Researcher: The target is a bacterial peptidyl-prolyl cis-trans isomerase: MPSDKNRIYLLGLAILVGAATLYFNSKKGADFPAPSTSNQEIIVTNSASADTITTASGLQYRVLTEGSGTESPGPTNVVTVHYSGKLTNGVEFDSSYQRNQPASFPVNGVIRGWTEALQLMHVGDKWELTIPPDLGYGSRGAGNAIPPDATLIFEVELLEIK

The starting nanobody is: QVQLVESGGGLVQAGGSLRLSCAASGLTLSNYAMAWFRRAPGKEREFVAAITRSDGSTYYADSVKGRFTISRDHAKNTVSLQMNSLRPEDTAVYYCAATSRPPLDYSPDTSNYDYWGQGTRVTVSA

A model of the two together, with the target as the first chain:
């Protein structure tokens, strides 16, 4: 089973971004029973926003591909990833996919949102991260590409832990 | 045009000290992660020290930890490397490097840095 973090109950609170509530993770602990009708499956599909998780820090993530690995990096590891990043207006500021070359980063040498996300990921995972400015580059931004107070959207594919 | 210019290299006896400086033009250092790398003759460039852009945290290669100190002066737009207790194996060309590439805040990997100085030579005699 995953770490103790997976036991955090969503209290139906504080998803201020208008996420349709994904409060289905109740104390029952069982899979939500799926109704067998097609109309009920539409309701279950609306609860697919329950795949978006907000951590205590404000990091949001959604699992795009679940890998078969069981190993997560620690803070002193180096990871090899494919990734892409864009601003909320859709402007892409970087992509290792466009370079056709994975990138390697120290887990403790990236922005706070990445550091947290990587330690929750397993090898083979691909996640979409939504990183508020406090977990990104804050009021300074980064170089010419990241303006002040930017929310960053990344796709991160964890390929290897070194 | 972005330029990083190292200075402060030279010849020093073992046990001595040197202070390297890296002056930046065409970029504001507060927007960049900064690092020092070095290249001994016949070897690849290796990581020496870095200072994060986010909060100014510092990282060091094990071989220099406790002897070298990286620092940054925002007003002068410079990063410095104070090198104490120098050893002959510290002999190398020292390079200043910078990156703003997201998601980086620091890296020991040369491939993650976009801008490089020309280097300054440090020779430590026995």
């Amino acid at each position: 089973m995953p770490s103790d973090k997976n036991r955090i109950y969503l209290l139906g609170l504080a998803i201020l971004v208008g996420a349709a509530t994904l409060y289905f993770n109740s104390k029952k602990g069982a899979d939500f029973p799926a109704p067998s009708t097609s109309n009920q499956e539409i309701i279950v599909t609306n609860s697919a926003s329950a795949d978006t998780i907000t951590t205590a820090s404000g990091l949001q993530y959604r699992v795009l591909t679940e890998g078969s690995g069981t190993e997560s990096p620690g803070p002193t590891n180096v990871v090899t990833v494919h990734y892409s990043g864009k601003l909320t207006n859709g402007v892409e500021f970087d992509s290792s996919y466009q370079r056709n070359q994975p990138a390697s980063f120290p887990v403790n040498g990236v922005i706070r949102g990445w550091t947290e996300a990587l330690q929750l990921m397993h090898v083979g995972d691909k996640w979409e991260l939504t990183i508020p400015p406090d977990l990104g580059y804050g009021s300074r931004g980064a170089g010419n590409a990241i303006p002040p107070d930017a929310t960053l959207i990344f796709e991160v594919e964890l390929l290897e832990i070194k | 045009q972005v330029q990083l210019v190292e200075s402060g290299g030279g010849l020093v006896q073992a046990g001595g000290s040197l202070r390297l400086s890296c002056a930046a033009s065409g970029l504001t250092l507060s927007n960049y992660a900064m690092a020092w790398f070095r290249r001994a003759p016949g070897k690849e460039r290796e990581f020496v020290a870095a200072i994060t852009r986010s909060d100014g945290s510092t990282y060091y290669a094990d071989s220099v930890k406790g002897r070298f100190t990286i620092s940054r002066d925002h007003a002068k737009n410079t990063v410095s490397l104070q090198m104490n207790s120098l050893r002959p194996e510290d002999t190398a060309v020292y390079y200043c490097a910078a990156t703003s590439r997201p998601p980086l805040d620091y890296s020991p990997d040369t491939s993650n840095y976009d801008y490089w100085g020309q280097g300054t030579r440090v020779t430590v005699s026995a």

Modeller: All structures and binding changes here are computed predictions, not observations.

Researcher: Binder Pro103, numbered sequentially along the chain, nestles in CDR3 against target Tyr83, Phe105, Val110, Trp114 and Phe154, with backbone hydrogen bonds to Ile111 and Tyr137. Does p.Pro103Glu push affinity up or down?

Modeller: Down, in the prediction. Glutamate hydrogen-bonds to target Tyr83 but loses Val110 and approaches the negatively charged Asp94. An aromatic pocket beside an acid probably disfavors another acid.

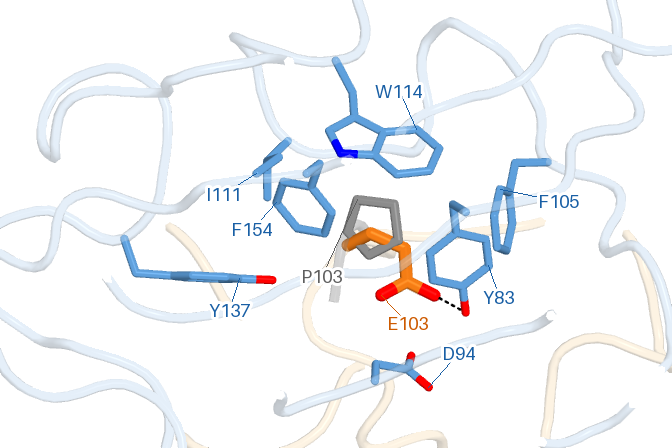
Mutation p.Pro103Glu is shown with the old side chain gray, the new orange, and target residues including Tyr83, Asp94 and Trp114 blue. Throughout, dashed lines are the polar contacts of just the one model drawn; some don't hold up in repeat predictions, and the text doesn't count them.

Researcher: Binder Asn112, in CDR3, hydrogen-bonds to the backbone of target Ser104. How would binding shift with p.Asn112Leu?

Modeller: It is predicted to stay similar. Leucine only grazes Ser104, suggesting that the lost bond matters little. The starting design stays.

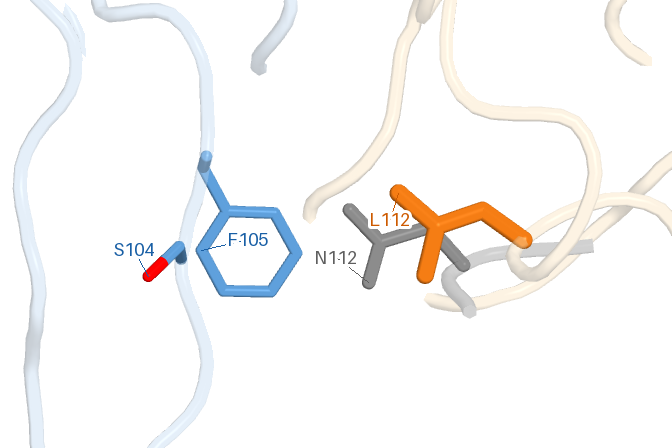
Mutation p.Asn112Leu appears beside target Ser104 and Phe105.

Researcher: Binder Ser30 in CDR1 brushes target Arg140, and binder Ser107 in CDR3 brushes target Pro106. Might p.Ser30Lys with p.Ser107Ile bind more poorly?

Modeller: Yes, far poorer binding is expected, and no reliable pose emerges. Lysine might repel Arg140, or isoleucine might crowd Pro106, but this round cannot separate them.

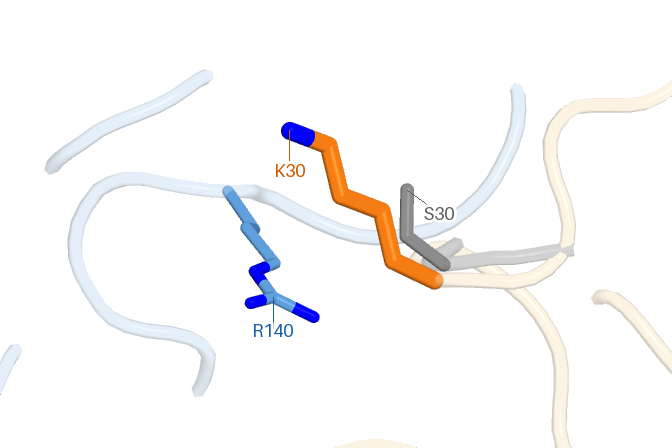
Mutation p.Ser30Lys is overlaid on the earlier pose near target Arg140.

Researcher: In CDR3, Pro102 touches target Phe93 and Ile146. Binder Tyr106 lies against target Asn108 and Gly109, pairing backbones with the latter. Do p.Pro102Asp and p.Tyr106Ile together raise or lower affinity?

Modeller: They lower predicted affinity sharply. The binder cannot be placed with confidence, so contacts offer no explanation and neither mutation can be singled out.

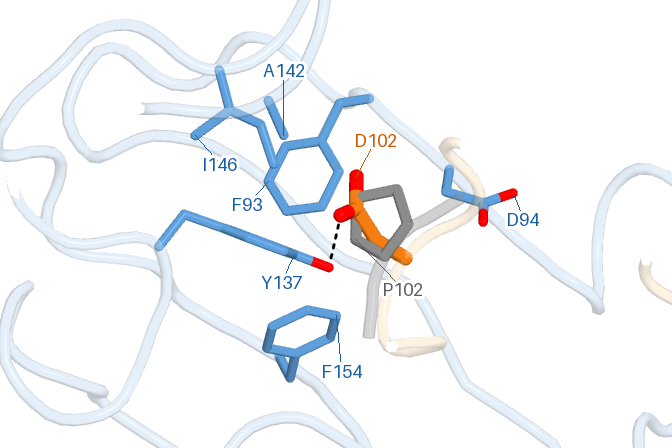
Mutation p.Pro102Asp appears with target Phe93, Asp94 and Ile146.

Researcher: How would binding shift with p.Tyr106Trp alone, changing the ring against target Asn108 and Gly109?

Modeller: It is predicted to strengthen, making this the best design so far. Tryptophan keeps those contacts and adds a hydrogen bond to the Asn108 backbone. That bond and the broader ring may both help.

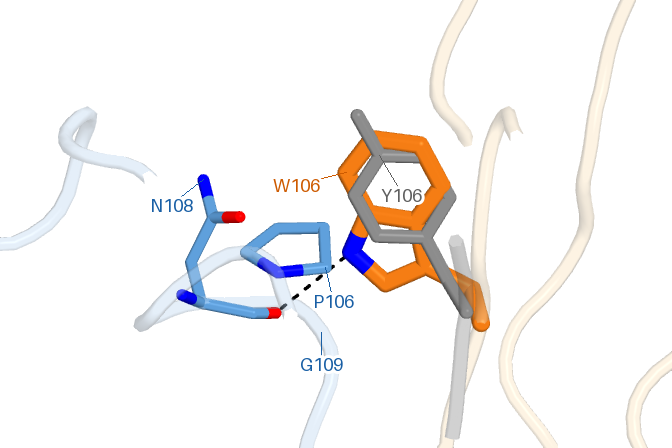
Mutation p.Tyr106Trp appears with target Pro106, Asn108 and Gly109.

Researcher: Binder Pro108, in CDR3, rests on target Pro106. Might adding p.Pro108Met weaken binding?

Modeller: Yes, weaker binding is expected. Methionine finds no lasting contact with the target, and the loop may also miss proline's rigidity.

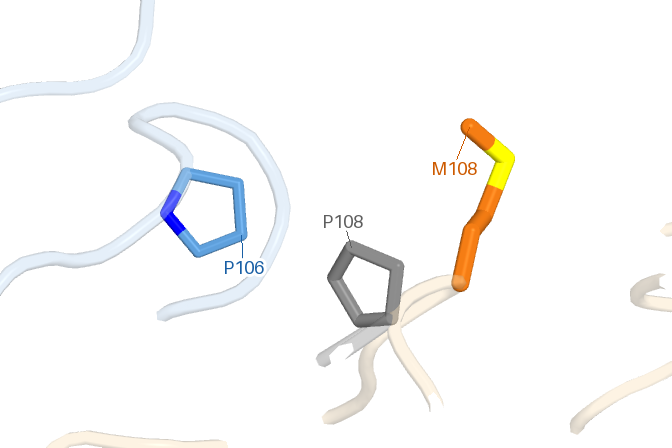
Mutation p.Pro108Met appears beside target Pro106.

Researcher: Binder Trp106 covers target Asn108 and Gly109 and hydrogen-bonds to both. Which way does p.Trp106Asn push affinity?

Modeller: Down, by the model. Asparagine keeps both hydrogen bonds but loses the packing against Asn108, which suggests that the ring's surface matters beyond its bonding.

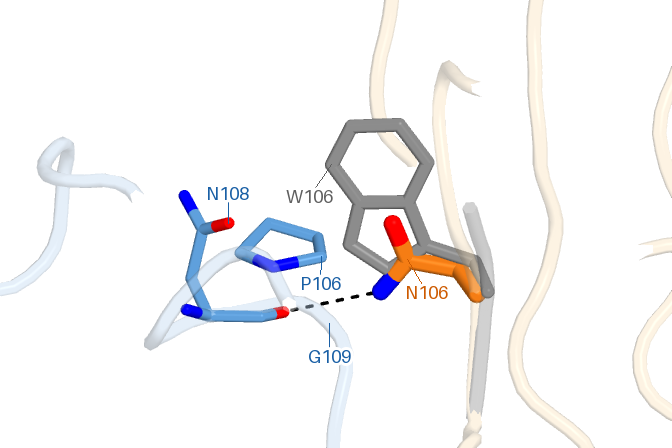
Mutation p.Trp106Asn is drawn with target Pro106, Asn108 and Gly109.

Researcher: Binder Ser54, in CDR2, skims target Arg140, while binder Pro102 now touches target Phe93, Tyr137 and Ile146. How would binding respond to p.Ser54Asn with p.Pro102Val?

Modeller: It is expected to strengthen, and both mutations carry forward. Binder Asn54 meets target Tyr137 and bonds to the Gly136 backbone. Binder Val102 contacts target Phe93, Asp94 and Ile146, with backbone hydrogen bonds to Asp94 and Tyr137. Binder Asn31 also reaches target Ala142 and Gly143. Valine's backbone NH, which proline lacks, may help, but neither mutation earns the credit alone.

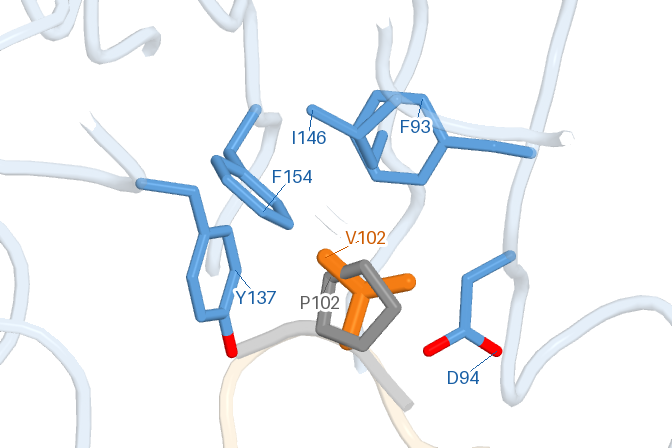
Mutation p.Pro102Val appears with target Phe93, Asp94, Tyr137 and Ile146.

Researcher: Binder Trp106 still bonds to target Asn108 and lies over Gly109. Might p.Trp106Glu bind more poorly?

Modeller: Yes, much poorer binding is predicted. Only the backbone bond to Gly109 survives. A flexible, charged side chain seems a poor substitute for a flat ring over this stretch of backbone.

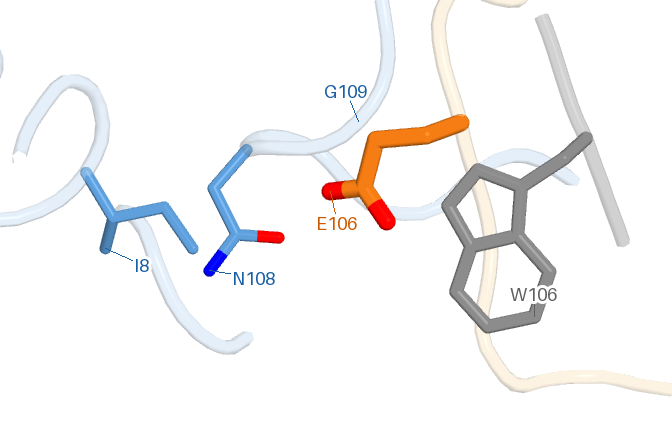
Mutation p.Trp106Glu appears with target Asn108 and Gly109.

Researcher: Binder Leu104, in CDR3, leans on target Phe105. Does p.Leu104Ile move affinity up or down?

Modeller: Down, as computed. Isoleucine keeps Phe105 and gains a backbone bond to target Tyr137, but binder Asn31 and Asn54 lose their bonds to target Gly143 and Gly136. Branching nearer the backbone may change how the loops sit.

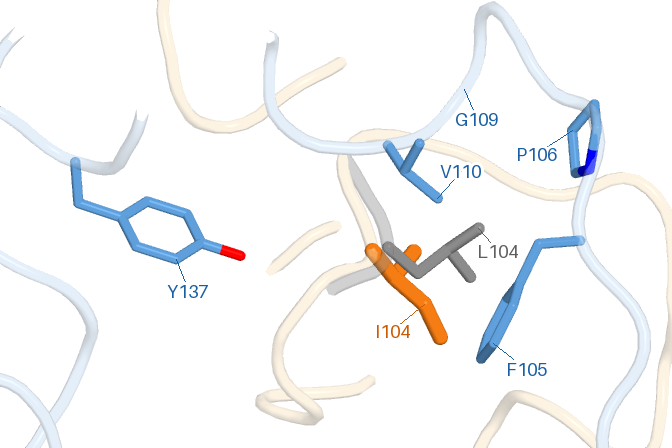
Mutation p.Leu104Ile is drawn with target Phe105 and Tyr137.

Researcher: Binder Ser107 now sits against target Pro106. How would binding shift with p.Ser107Tyr?

Modeller: It is predicted to weaken greatly. Tyrosine still touches Pro106, but the binder shifts, breaking the bonds from its Asn31 and Asn54 to the target backbone. There is probably too little room for a large side chain.

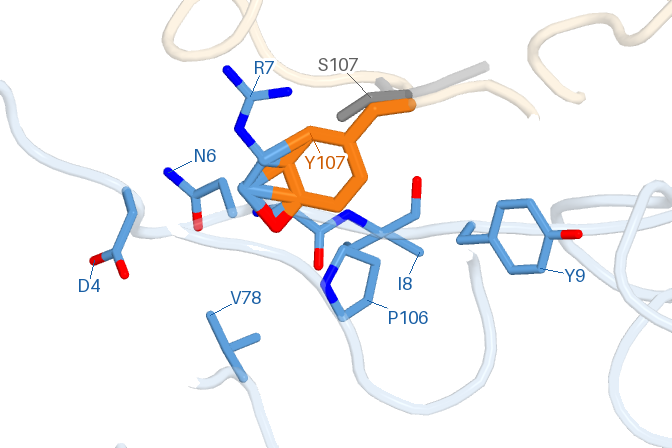
Mutation p.Ser107Tyr is shown near target Val78 and Pro106, with the old binder overlaid on the new pose.

Researcher: Binder Asp105, in CDR3, pairs backbones with target Gly109 and touches Val110. Might p.Asp105Leu bind more poorly?

Modeller: No, better binding is expected, and this becomes the best design so far. Leucine keeps those contacts and reaches target Ile111 and Tyr137, a largely nonpolar patch that probably suits it better than a charge. Binder Ser30 and Asn31 gain bonds to the backbone of target Gly143 and Asn144, although binder Asn54 loses its bond to target Gly136.

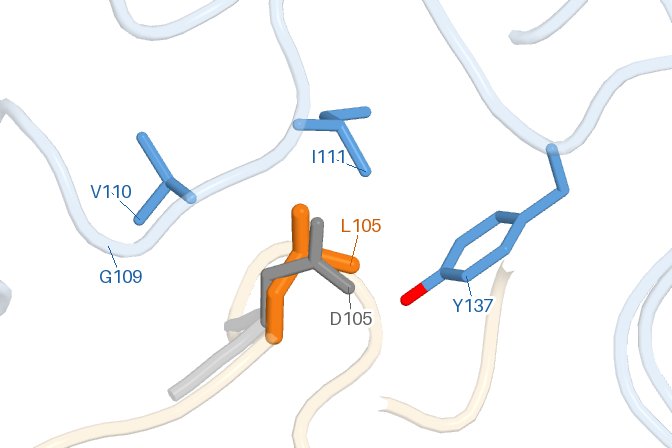
Mutation p.Asp105Leu appears with target Gly109, Val110, Ile111 and Tyr137.

Researcher: Binder Asn54 still rests on target Tyr137. Does p.Asn54Val raise or lower affinity?

Modeller: It lowers predicted affinity. Valine touches Tyr137 too, so the contacts do not explain the drop.

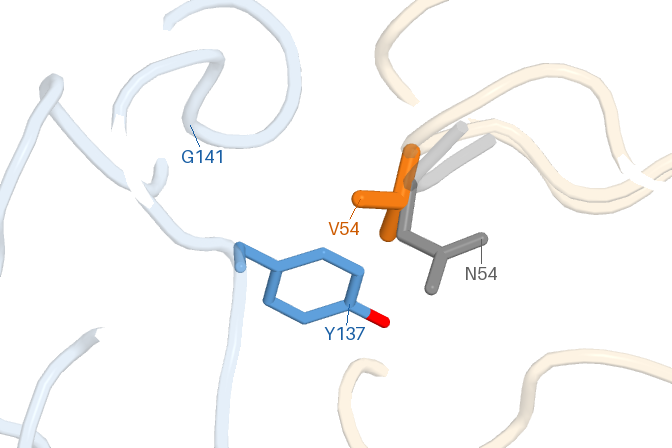
Mutation p.Asn54Val appears beside target Tyr137 and Gly141.

Researcher: Binder Val102 contacts target Phe93, Asp94 and Ile146, and binder Trp106 covers target Gly109. How would binding change with p.Val102Leu and p.Trp106Tyr?

Modeller: It is expected to weaken. The backbone bonds persist, but leucine loses the packing against Asp94, and binder Arg53 loses its hydrogen bond to target Tyr137. Tyrosine's earlier showing makes the smaller ring a plausible cause, though this round does not isolate it.

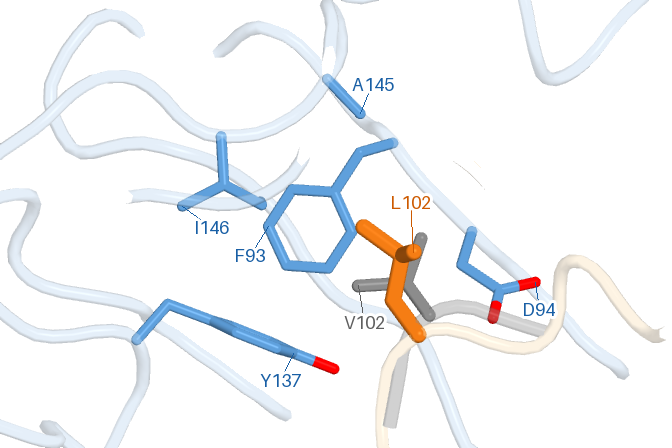
Mutation p.Val102Leu is shown near target Phe93, Asp94 and Ile146, with the old binder overlaid on the new pose.

Researcher: Binder Arg101, in CDR3, touches target Phe105 near the similarly charged Arg99, and binder Ser107 touches target Pro106. Might p.Arg101Trp with p.Ser107Leu bind more poorly?

Modeller: Yes, far more poorly in the prediction, with no dependable pose. Crowding at binder position 107 would fit the other rounds there, but tryptophan could contribute.

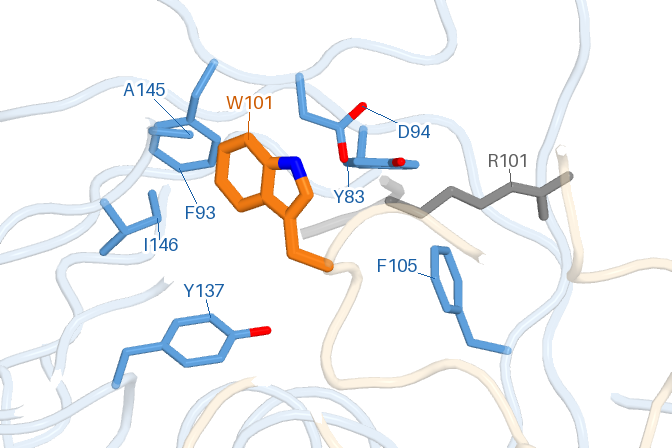
Mutation p.Arg101Trp is overlaid on the earlier pose near target Tyr83, Phe93 and Phe105.

Researcher: Besides touching target Phe93, Asp94 and Ile146, binder Val102 bonds through its backbone to target Asp94 and Tyr137. Does p.Val102Gly push affinity up or down?

Modeller: Neither direction, the model suggests, so valine stays. Glycine gives up the packing but keeps both bonds, implying that the backbone matters more here than the side chain.

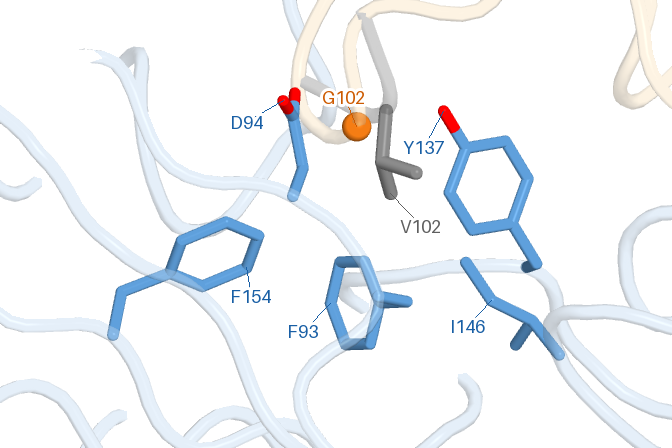
Mutation p.Val102Gly appears with target Phe93, Asp94 and Tyr137.

Researcher: How would binding shift with p.Val102Pro at that same position, plus p.Asn112Asp where the binder bonds to target Ser104?

Modeller: It is predicted to weaken greatly. Proline touches target Phe93 and Ile146 but loses both backbone bonds, while aspartate only skims target Ser104 and Phe105. Binder Ser30, Asn31 and Asn54 also lose contacts. Proline's missing NH is a plausible cause, though the new charge may share the blame.

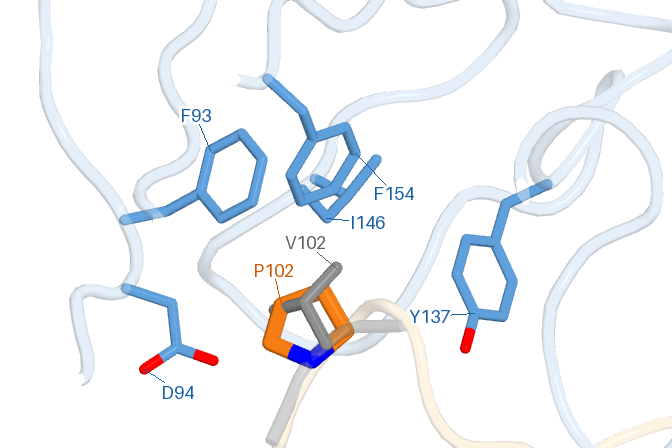
Mutation p.Val102Pro is drawn with target Phe93, Asp94 and Tyr137.

Researcher: Binder Leu105 lies against target Val110, Ile111 and Tyr137 and pairs backbones with Gly109. Might p.Leu105Ile bind more poorly?

Modeller: Yes, poorer binding is expected. Isoleucine keeps those contacts, but binder Arg53 loses its bond to target Tyr137. Shape seems to matter as well as hydrophobicity.

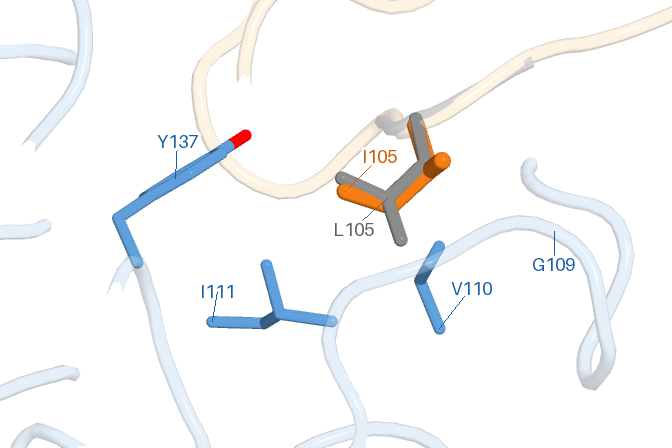
Mutation p.Leu105Ile appears with target Gly109, Val110, Ile111 and Tyr137.

Researcher: Which design is best overall?

Modeller: The one carrying p.Ser54Asn, p.Pro102Val, p.Asp105Leu and p.Tyr106Trp, predicted to bind far better than the start through a confidently modelled interface: QVQLVESGGGLVQAGGSLRLSCAASGLTLSNYAMAWFRRAPGKEREFVAAITRNDGSTYYADSVKGRFTISRDHAKNTVSLQMNSLRPEDTAVYYCAATSRVPLLWSPDTSNYDYWGQGTRVTVSA

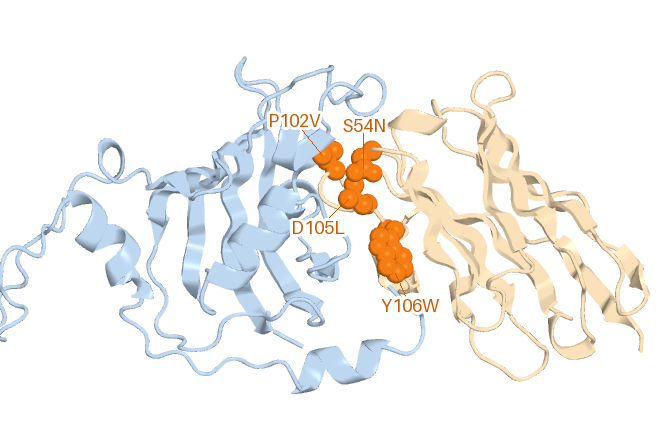
The final complex shows the target in pale blue and the binder in pale orange, with changed side chains as orange spheres.

Researcher: What does this target want from a binder?

Modeller: The predictions favor an interface carried by CDR3: Pro103 in the target's aromatic pocket, Leu104 against target Phe105, Leu105 on the nonpolar patch around target Val110, and a broad Trp106 ring over target Gly109. Binder position 102 seems mainly to need a backbone able to bond with target Asp94 and Tyr137, which valine or glycine provides. Elsewhere in the binder, they favor a small serine at 107, proline at 108 and asparagine over valine at 54. They disfavor acids at 103, 105 and 106, isoleucine in place of either leucine, and bulk at 107.